Student: The target is bL17, a large ribosomal subunit protein from Helicobacter acinonychis. The site spans helices, strands and a loop.

Target sequence: MRHKHGYRKLGRTSSHRKALLKNLAIALIEHNKIETGIYKAKELRSYIEKLTTVARVGDFNAHRHVFAYLQNKEATHKLVTEIAPKYAQRNGGYTRIQRTTFRIGDASTLATIEFV

Starting antibody Fv: VH: EVQLLESGGGLVQPGGSLRLSCAASGFTFGYYLMSWVRQAPGKGLEWVSSISAFGGSTYYADSVKGRFTISRDNSKNTLYLQMNSLRAEDTAVYYCARDFGILLDILHGLDVWGQGTTVTVSS VL: QAVLTQPASLSASPGASASLTCTLRSGINVGKQIIYWYQQKPGSPPQYLLRYASDSHKQQGSGVPSRFSGSKDASANAGILLISGLQSEDEADYYCMIVHSKEAVFGGGTKLTVL

The two are predicted to dock like this:
């Protein structure tokens, strides 16, 4: 009884949001620049910059930590070995968001997010 | 090398059914909202239907609501259009098209198009 | 009234410019829309050319020459596709599109002839 209440409503919403952010992050790593909803891009910025800060360390623990979030071998490898090293002398500010529409507050508002 | 290839078109009688397929390659199919757009002979483009990346949201033109069903199988990189109760005015080339954005809930634009498959509804 | 209106045909000379209009119906403000443009040659699918919302929010399709550009005429409530330095290969049908009420809406298309 107790576990089913939380699982039914919040767990599914939380699992869906986690899967969404994970897939957005993998797509950004694969393409270096993606276009999605503005609020999704803002959530992704926070998510990916935290991972990139960990990934900069470049050791086994960094690989393991990043993989625990992305659950994708190729994206983890690319973030840790190709993308994150470019930011070794930098704390944050690894990405840039630019609106591609000017309809503010609309769920259809798009933005690009890219590694800088 | 991004490609969309439609199939399943043909000649069918009014009231009949057809199922169109669109095979996707060269990109991660499951990231993209997909659409069907049709073009009647000698006519312009008409949007038919769209489906979100995970299939949670579907949209239909009023002219096809209740008769057409859009679906996708991300494990097979394939988009489908089930067309029932076909009418002469459904005669067209049917194009599969990909949206620009990643994991969109609604359509925003179309950047990649297939070659089309021809549906002819005639007695 | 159609949501988007395009002239059925337009002719222009090689090397000249063509200005293709896409007029939105009353009640839909062009200033709040992204205008998408597509080229279609006989026997071929449409190809994405570009989108235009403003000079700071626009995008050229991959491989589309810079002689294709978008703009808006607010007084006419219209999107504009400008093709400069016309070449014979630019002879095609051109469609505009907007997203309206979660649906793609196309104009009727303009046949451009390069004489």
């Amino acid at each position: 009884m107790r576990h089913k209440h939380g699982y039914r409503k919040l767990g599914r919403t939380s699992s869906h949001r986690k899967a969404l952010l994970k897939n957005l992050a993998i797509a950004l790593i694969e393409h270096n620049k993606i276009e999605t909803g503005i609020y999704k891009a803002k959530e992704l910025r926070s998510y990916i910059e935290k991972l990139t800060t960990v990934a900069r360390v470049g050791d086994f623990n960094a690989h393991r930590h990043v993989f625990a979030y992305l659950q994708n071998k190729e994206a983890t490898h690319k973030l840790v070995t190709e993308i994150a090293p470019k930011y070794a002398q930098r704390n944050g500010g690894y990405t840039r968001i630019q609106r591609t529409t000017f309809r503010i507050g609309d769920a259809s508002t798009l933005a690009t997010i890219e590694f800088v | 090398e991004v490609q969309l290839l439609e199939s399943g078109g043909g000649l069918v009688q009014p009231g009949g059914s057809l199922r169109l397929s669109c095979a996707a390659s060269g990109f991660t199919f499951g990231y993209y909202l997909m659409s069907w757009v049709r073009q009647a002979p000698g006519k312009g483009l008409e949007w038919v239907s769209s489906i979100s990346a995970f299939g949670g949201s579907t949209y239909y033109a009023d002219s096809v609501k209740g008769r057409f069903t859009i679906s996708r199988d991300n494990s097979k990189n394939t988009l489908y259009l089930q067309m029932n109760s076909l009418r002469a005015e459904d005669t067209a080339v049917y194009y599969c098209a990909r949206d620009f954005g990643i994991l969109l809930d609604i359509l925003h634009g179309l950047d990649v198009w297939g070659q089309g498959t021809t549906v002819t509804v005639s007695s | 009234q159609a949501v988007l209106t395009q002239p059925a045909s337009l002719s222009a000379s090689p090397g000249a410019s063509a200005s293709l209009t896409c007029t939105l119906r009353s009640g839909i403000n062009v200033g709040k829309q992204i205008i998408y443009w597509y080229q279609q040659k006989p026997g071929s699918p449409p190809q994405y050319l570009l989108r235009y919302a403003s000079d700071s929010h626009k995008q050229q399709g991959s491989g589309v020459p810079s002689r294709f550009s978008g703009s808006k005429d607010a007084s006419a409530n219209a999107g504009i596709l400008l093709i400069s330095g016309l070449q014979s290969e630019d002879e095609a049908d051109y469609y505009c599109m907007i997203v309206h009420s979660k649906e793609a809406v196309f104009g009727g298309g303009t046949k451009l002839t390069v004489l």

Tutor: All structures and outcomes here are computed, not measured. H: and L: mark the antibody's heavy and light chains, each numbered sequentially; unprefixed residues are the target's. Each step mutates the parent, the best design so far, and only improvements carry forward.

Student: Step 1 makes H:D105E, L:K32Q and L:A53T. The aspartate forms a salt bridge with K40; the other two graze the target loop around F102.

Tutor: Predicted binding is essentially unchanged. Glutamate keeps the charge and the bridge, which probably explains the tolerance. L:Q32 meets I104, while L:H57 loses a hydrogen bond.

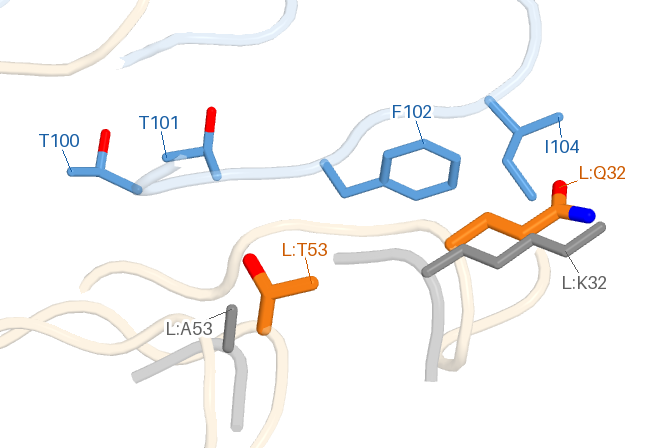
L:K32Q and L:A53T near T100, F102 and I104, with old side chains gray, new ones orange and target residues blue. The close-ups each come from a single predicted structure, whose polar contacts are dashed; the text counts only contacts that most of the models share.

Student: Step 2 tries H:Y31W and H:L104Y, where the parent touches helical A27 and strand residue T36, respectively.

Tutor: That slightly reduces predicted binding. No reliable pose emerges, so crowding by the larger rings is only a guess.

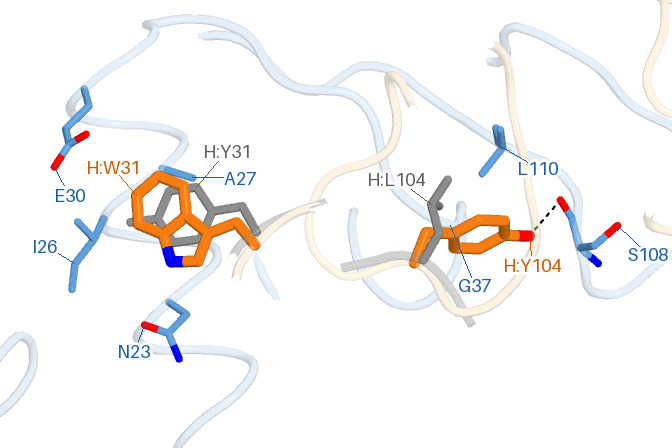
H:L104Y and H:Y31W with N23, A27, G37 and L110.

Student: Step 3 pairs H:I102P with L:H57Y. In CDR-H3, H:I102 rests on I34 and hydrogen-bonds through its backbone to E35 and T36. L:H57 touches T100 and bonds to R99's backbone.

Tutor: Predicted binding is reduced, and the pose is uncertain. Proline lacks a backbone NH and could disrupt pairing with the target strand, though neither mutation is isolated.

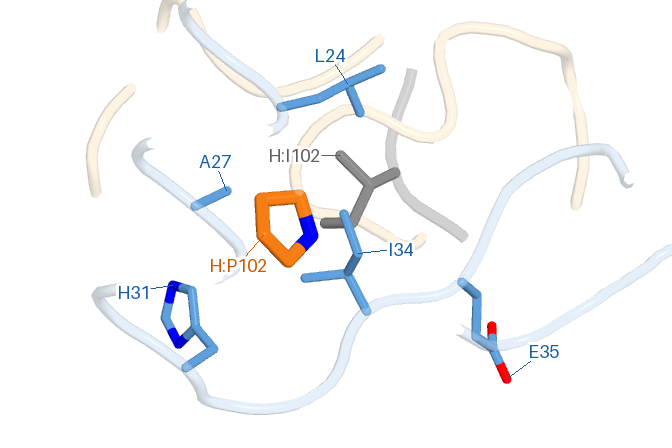
H:I102P with A27, I34 and E35.

Student: What about step 4, H:Y31L, H:L104S and H:H108T? The first two positions contact A27 and T36; the histidine meets S108 and L110.

Tutor: They reduce predicted binding. Smaller side chains may sacrifice packing, but there is no dependable structure to check.

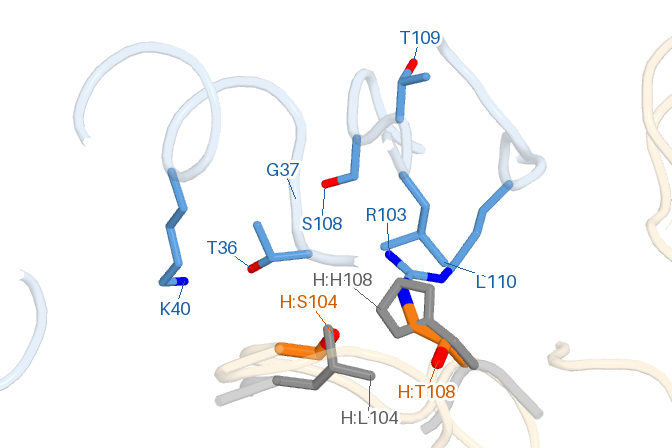
H:H108T and H:L104S with T36, S108 and L110.

Student: Step 5 combines L:Q33K and L:H57Y. The glutamine has no stable partner, and the histidine lies against R99 and T100.

Tutor: Predicted binding is improved, making this the parent. L:Y57 gives up the R99 hydrogen bond for one to E35 and extends its packing to L110, A111 and T112. L:K33 only brushes F102. Tyrosine's longer reach is a plausible reason, although either mutation could contribute.

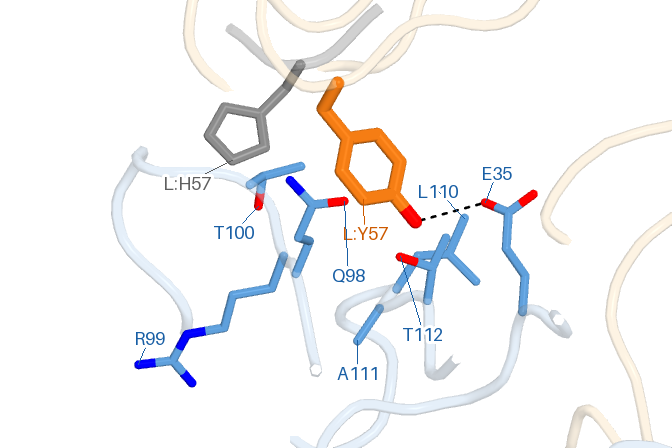
L:H57Y with E35, R99, T100 and L110.

Student: Step 6 introduces H:F100L and H:I102P. The phenylalanine covers E35 and L110; the isoleucine pairs with the strand and contacts L24, A27 and I34.

Tutor: Predicted binding is greatly reduced. The pose shifts, H:L100 loses steady contact, and H:P102 keeps only A27. Lost backbone bonds, including that from H:L103 to K40, probably matter.

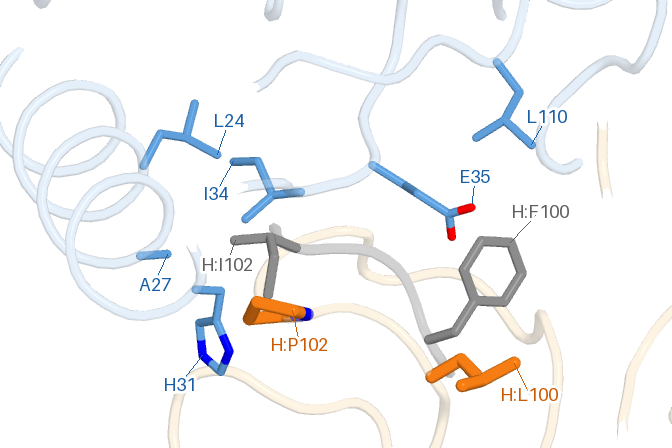
H:I102P and H:F100L with A27, I34, E35 and L110.

Student: Step 7 brings H:Y31F, at the A27 contact, and H:F100P, at the contact with E35 and L110.

Tutor: The pair improves predicted binding and is kept. H:F31 spreads across N23, I26 and A27, while H:P100 has no lasting contact. The largely nonpolar helix patch may suit a ring without a hydroxyl, and proline may stiffen CDR-H3.

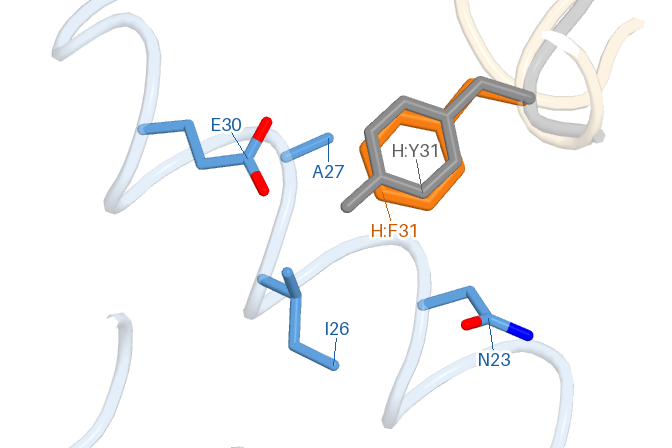
H:Y31F with N23, I26 and A27.

Student: Step 8 makes H:F31Y on that helix patch, plus L:K102N at a position without steady contact.

Tutor: Predicted binding stays about level. H:Y31 retains only A27, but L:S54 gains a hydrogen bond to T101. The hydroxyl alone therefore seems unlikely to be decisive.

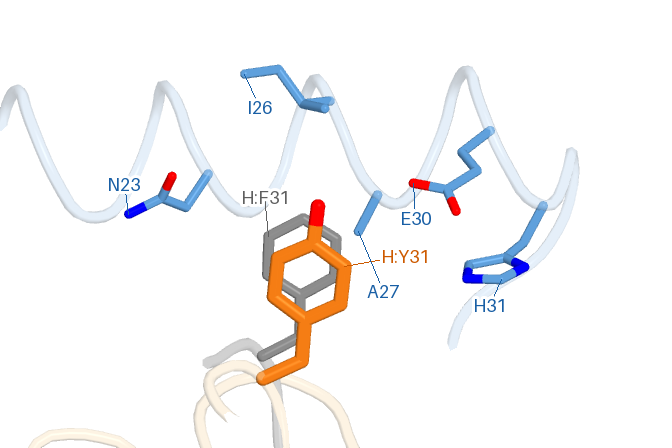
H:F31Y with N23, I26 and A27.

Student: Step 9 has H:L104N, H:D105Q and L:K32F. These positions supply T36 packing, the K40 bridge and faint loop contacts.

Tutor: The result is sharply reduced predicted binding, with no trustworthy pose. Neutral glutamine cannot form a salt bridge, one possible cause among the three mutations.

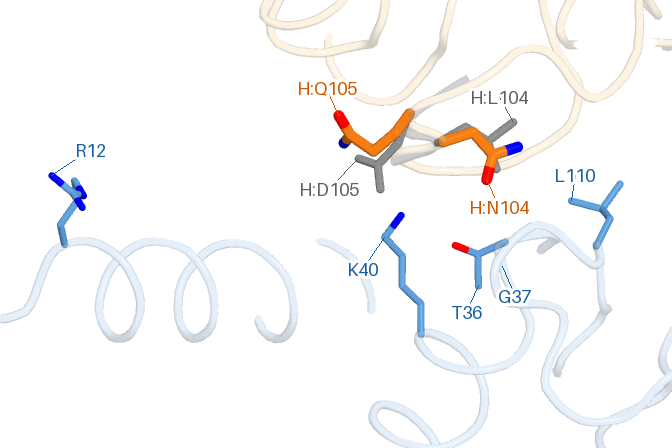
H:L104N and H:D105Q with T36, G37 and K40.

Student: And step 10, H:D105W, H:H108W and L:Y57R? The aspartate pairs with K40, the histidine touches S108 and L110, and the tyrosine bonds to E35.

Tutor: Predicted binding is greatly reduced. The contacts are unresolved, but lost negative charge and added bulk are reasonable suspects.

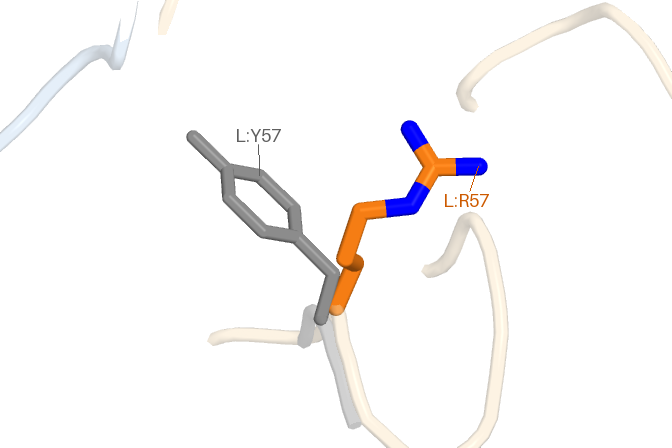
L:Y57R, with the old binder overlaid on the new pose and no target residue near enough to draw.

Student: Step 11 makes H:L104N, L:A53G and L:K102N. The leucine rests on T36, the alanine on F102, and the lysine has no regular partner.

Tutor: These strongly reduce predicted binding. H:N104 hydrogen-bonds to T36 and G37, and L:N102 reaches R2, but the K40 salt bridge and some helix packing disappear. New hydrogen bonds apparently need not repay such losses.

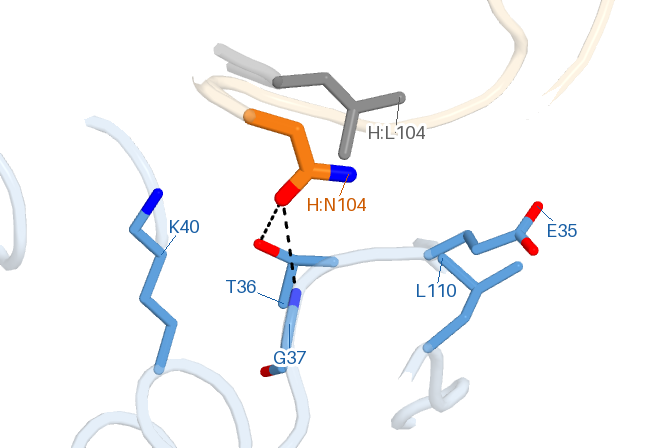
H:L104N with T36, G37 and K40.

Student: Step 12 tries H:F54G, H:L104S and H:H108Y. The phenylalanine skims H16, L20 and N23; the others touch T36, S108 and L110.

Tutor: Predicted binding is roughly unchanged. In a shifted pose, H:G54 disengages, H:S104 grazes K40, and H:Y108 hydrogen-bonds to R103 and S108. Gains may offset losses, so H:L104 appears replaceable in some settings.

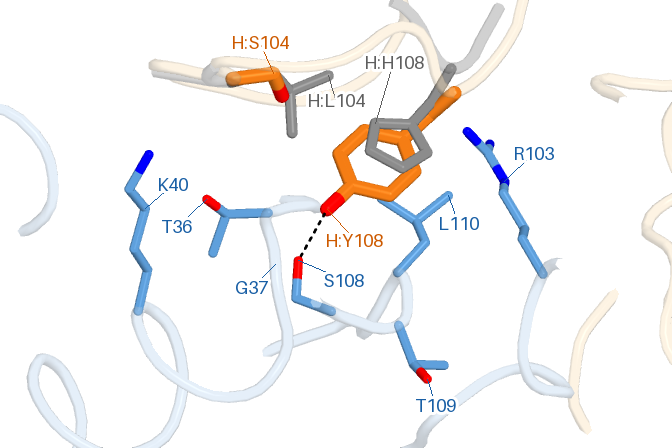
H:H108Y and H:L104S with K40, R103, S108 and L110.

Student: Step 13 combines H:F54Y, H:I106G and L:A53G. The phenylalanine skims the helix, the isoleucine contacts S108, and the alanine contacts F102.

Tutor: Predicted binding is improved, and all three enter the parent. H:Y54 lies against L20 and hydrogen-bonds to N23 and A19's backbone. Both glycines touch the target only lightly, but H:L107 gains a backbone bond to G105. The hydroxyl may anchor the ring while glycine lets CDR-H3 settle; their shares cannot be separated.

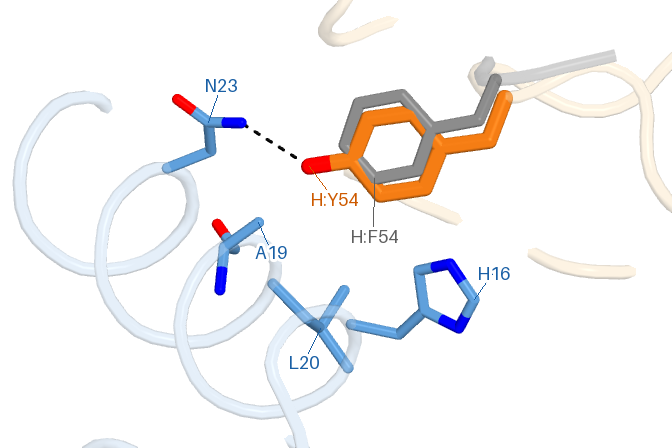
H:F54Y with A19, L20 and N23.

Student: Step 14 makes H:Y54W, H:D105W and L:Y57K, replacing partners of A19 and N23, of K40, and of E35.

Tutor: Predicted binding is severely reduced, and no pose is convincing. Removing both hydroxyls and the carboxylate probably strips away several polar anchors at once.

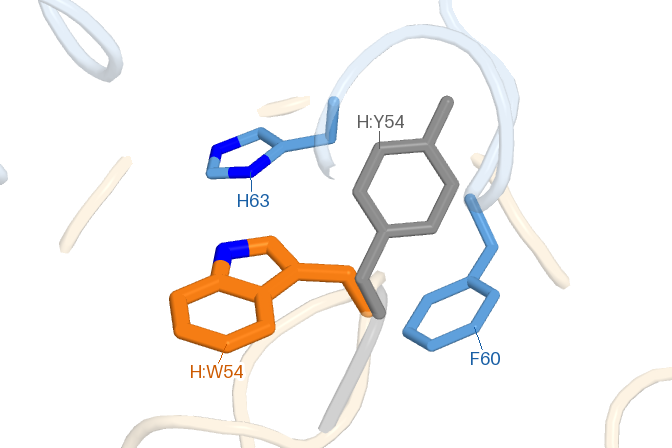
H:Y54W with F60 and H63, the old binder overlaid on the new pose.

Student: Step 15 is H:F29V, H:L107S and L:K33Y. H:F29 has no steady target partner, H:L107 bonds to G105, and L:K33 brushes F102.

Tutor: Together they greatly reduce predicted binding. Without a reliable structure, contacts cannot explain it; the antibody's own loop shapes might be disturbed.

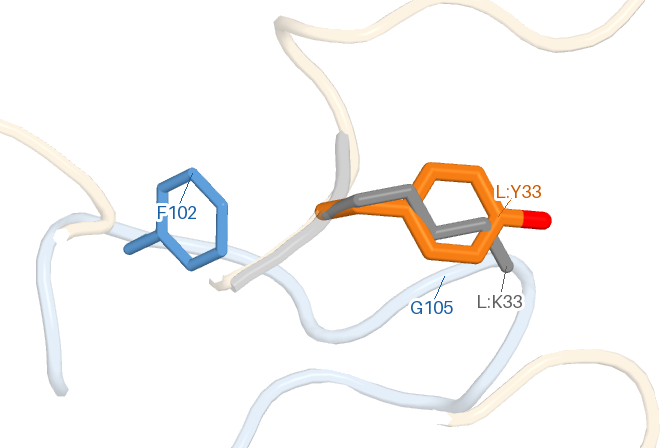
L:K33Y with F102 and G105, the old binder overlaid on the new pose.

Student: Step 16 brings H:P100L, H:I102P and L:K33Q. The isoleucine pairs with the strand, while the others graze E35 and F102.

Tutor: Predicted binding is reduced. H:P102 touches A27, H31 and I34 but makes neither strand hydrogen bond, and H:L103 loses its K40 bond. This again suggests that packing cannot replace backbone pairing.

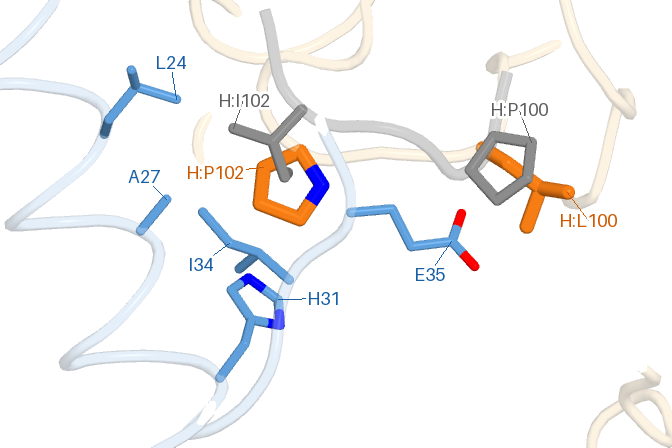
H:I102P and H:P100L with A27, H31, I34 and E35.

Student: What of step 17, H:G106H and L:K102N? The glycine lightly touches I104 through D106, and the lysine now rests on G105.

Tutor: They leave predicted binding about the same. H:H106 meets I104 and G105 and hydrogen-bonds to D106, but H:L107 loses its G105 bond and L:N102 makes only faint contact. It looks like an even trade.

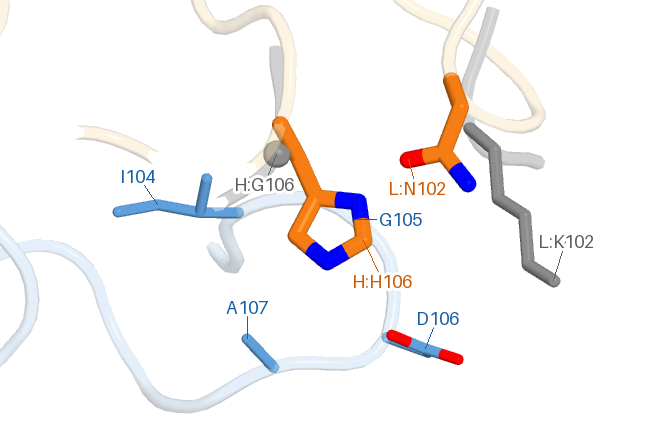
H:G106H and L:K102N with I104, G105 and D106.

Student: Step 18 pairs H:T28Y with H:F31I. The threonine grazes E30; the phenylalanine covers N23, I26 and A27.

Tutor: Here predicted binding is reduced. H:Y28 bonds to N23, but H:I31 keeps only N23, and H:Y32 loses its bond to H31. Isoleucine may cover this helix less well than a flat ring.

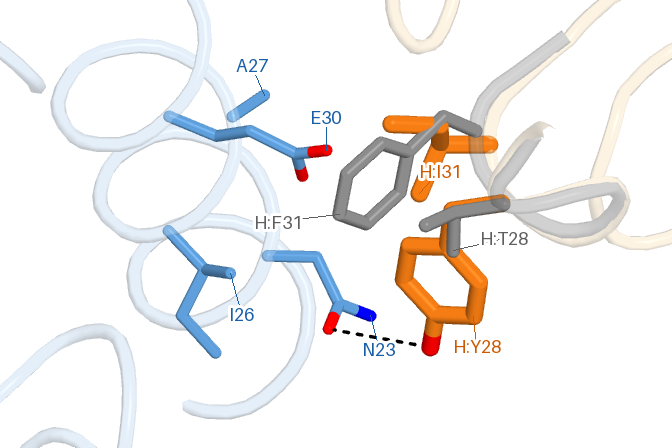
H:F31I and H:T28Y with N23, I26, A27 and E30.

Student: Step 19 makes H:G101E, H:I102L and L:K32L. The glycine skims E35, the isoleucine grips A27 and the strand, and the lysine brushes F102.

Tutor: Predicted binding is greatly reduced, leaving no dependable pose. Glutamate might repel E35, or leucine's different branching might fit poorly.

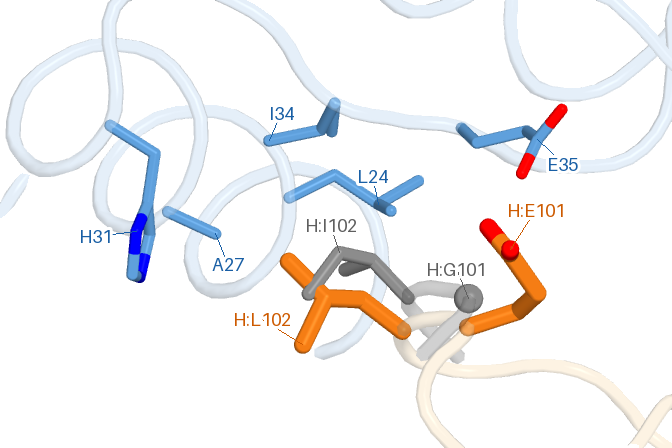
H:I102L and H:G101E with A27, I34 and E35.

Student: Which design is best overall?

Tutor: The one from step 13, whose predicted binding is greatly improved over the start, with a confidently modelled interface. It carries H:Y31F, H:F54Y, H:F100P, H:I106G, L:Q33K, L:A53G and L:H57Y.

Final sequence: VH: EVQLLESGGGLVQPGGSLRLSCAASGFTFGFYLMSWVRQAPGKGLEWVSSISAYGGSTYYADSVKGRFTISRDNSKNTLYLQMNSLRAEDTAVYYCARDPGILLDGLHGLDVWGQGTTVTVSS VL: QAVLTQPASLSASPGASASLTCTLRSGINVGKKIIYWYQQKPGSPPQYLLRYGSDSYKQQGSGVPSRFSGSKDASANAGILLISGLQSEDEADYYCMIVHSKEAVFGGGTKLTVL

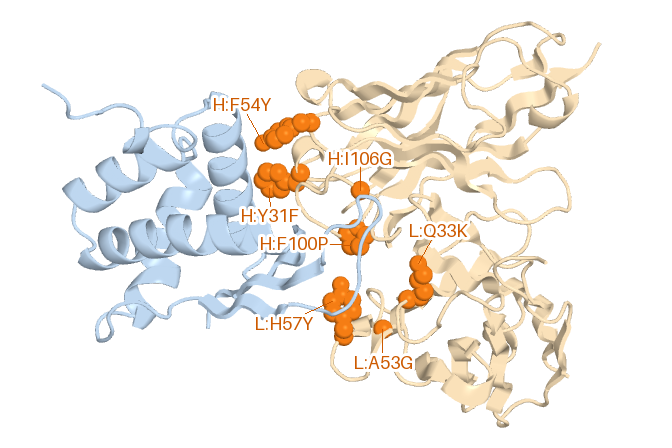
The final complex, with the target pale blue, the binder pale orange and side chains differing from the start as orange spheres.

Student: What does this target want from a binder?

Tutor: The predictions favor a CDR-H3 that pairs with the strand at E35 and T36, with hydrophobic H:I102 and H:L103 against the neighboring helix and an acidic residue at H:105 facing K40. Around that core, they favor an aromatic ring at H:31 over A27, and tyrosines that both pack and hydrogen-bond: H:Y54 at A19, L20 and N23, and L:Y57, which joins L:R51 at E35. H:106 accepts glycine or histidine.

Since the mutations come in groups, the warnings are inferences. The predictions disfavor proline at H:102, loss of the H:105 charge, asparagine at H:104, aliphatic residues at H:31 and positive residues at L:57. Extra hydrogen bonds seem to offer little when they cost the strand pairing, the salt bridge or the helix packing.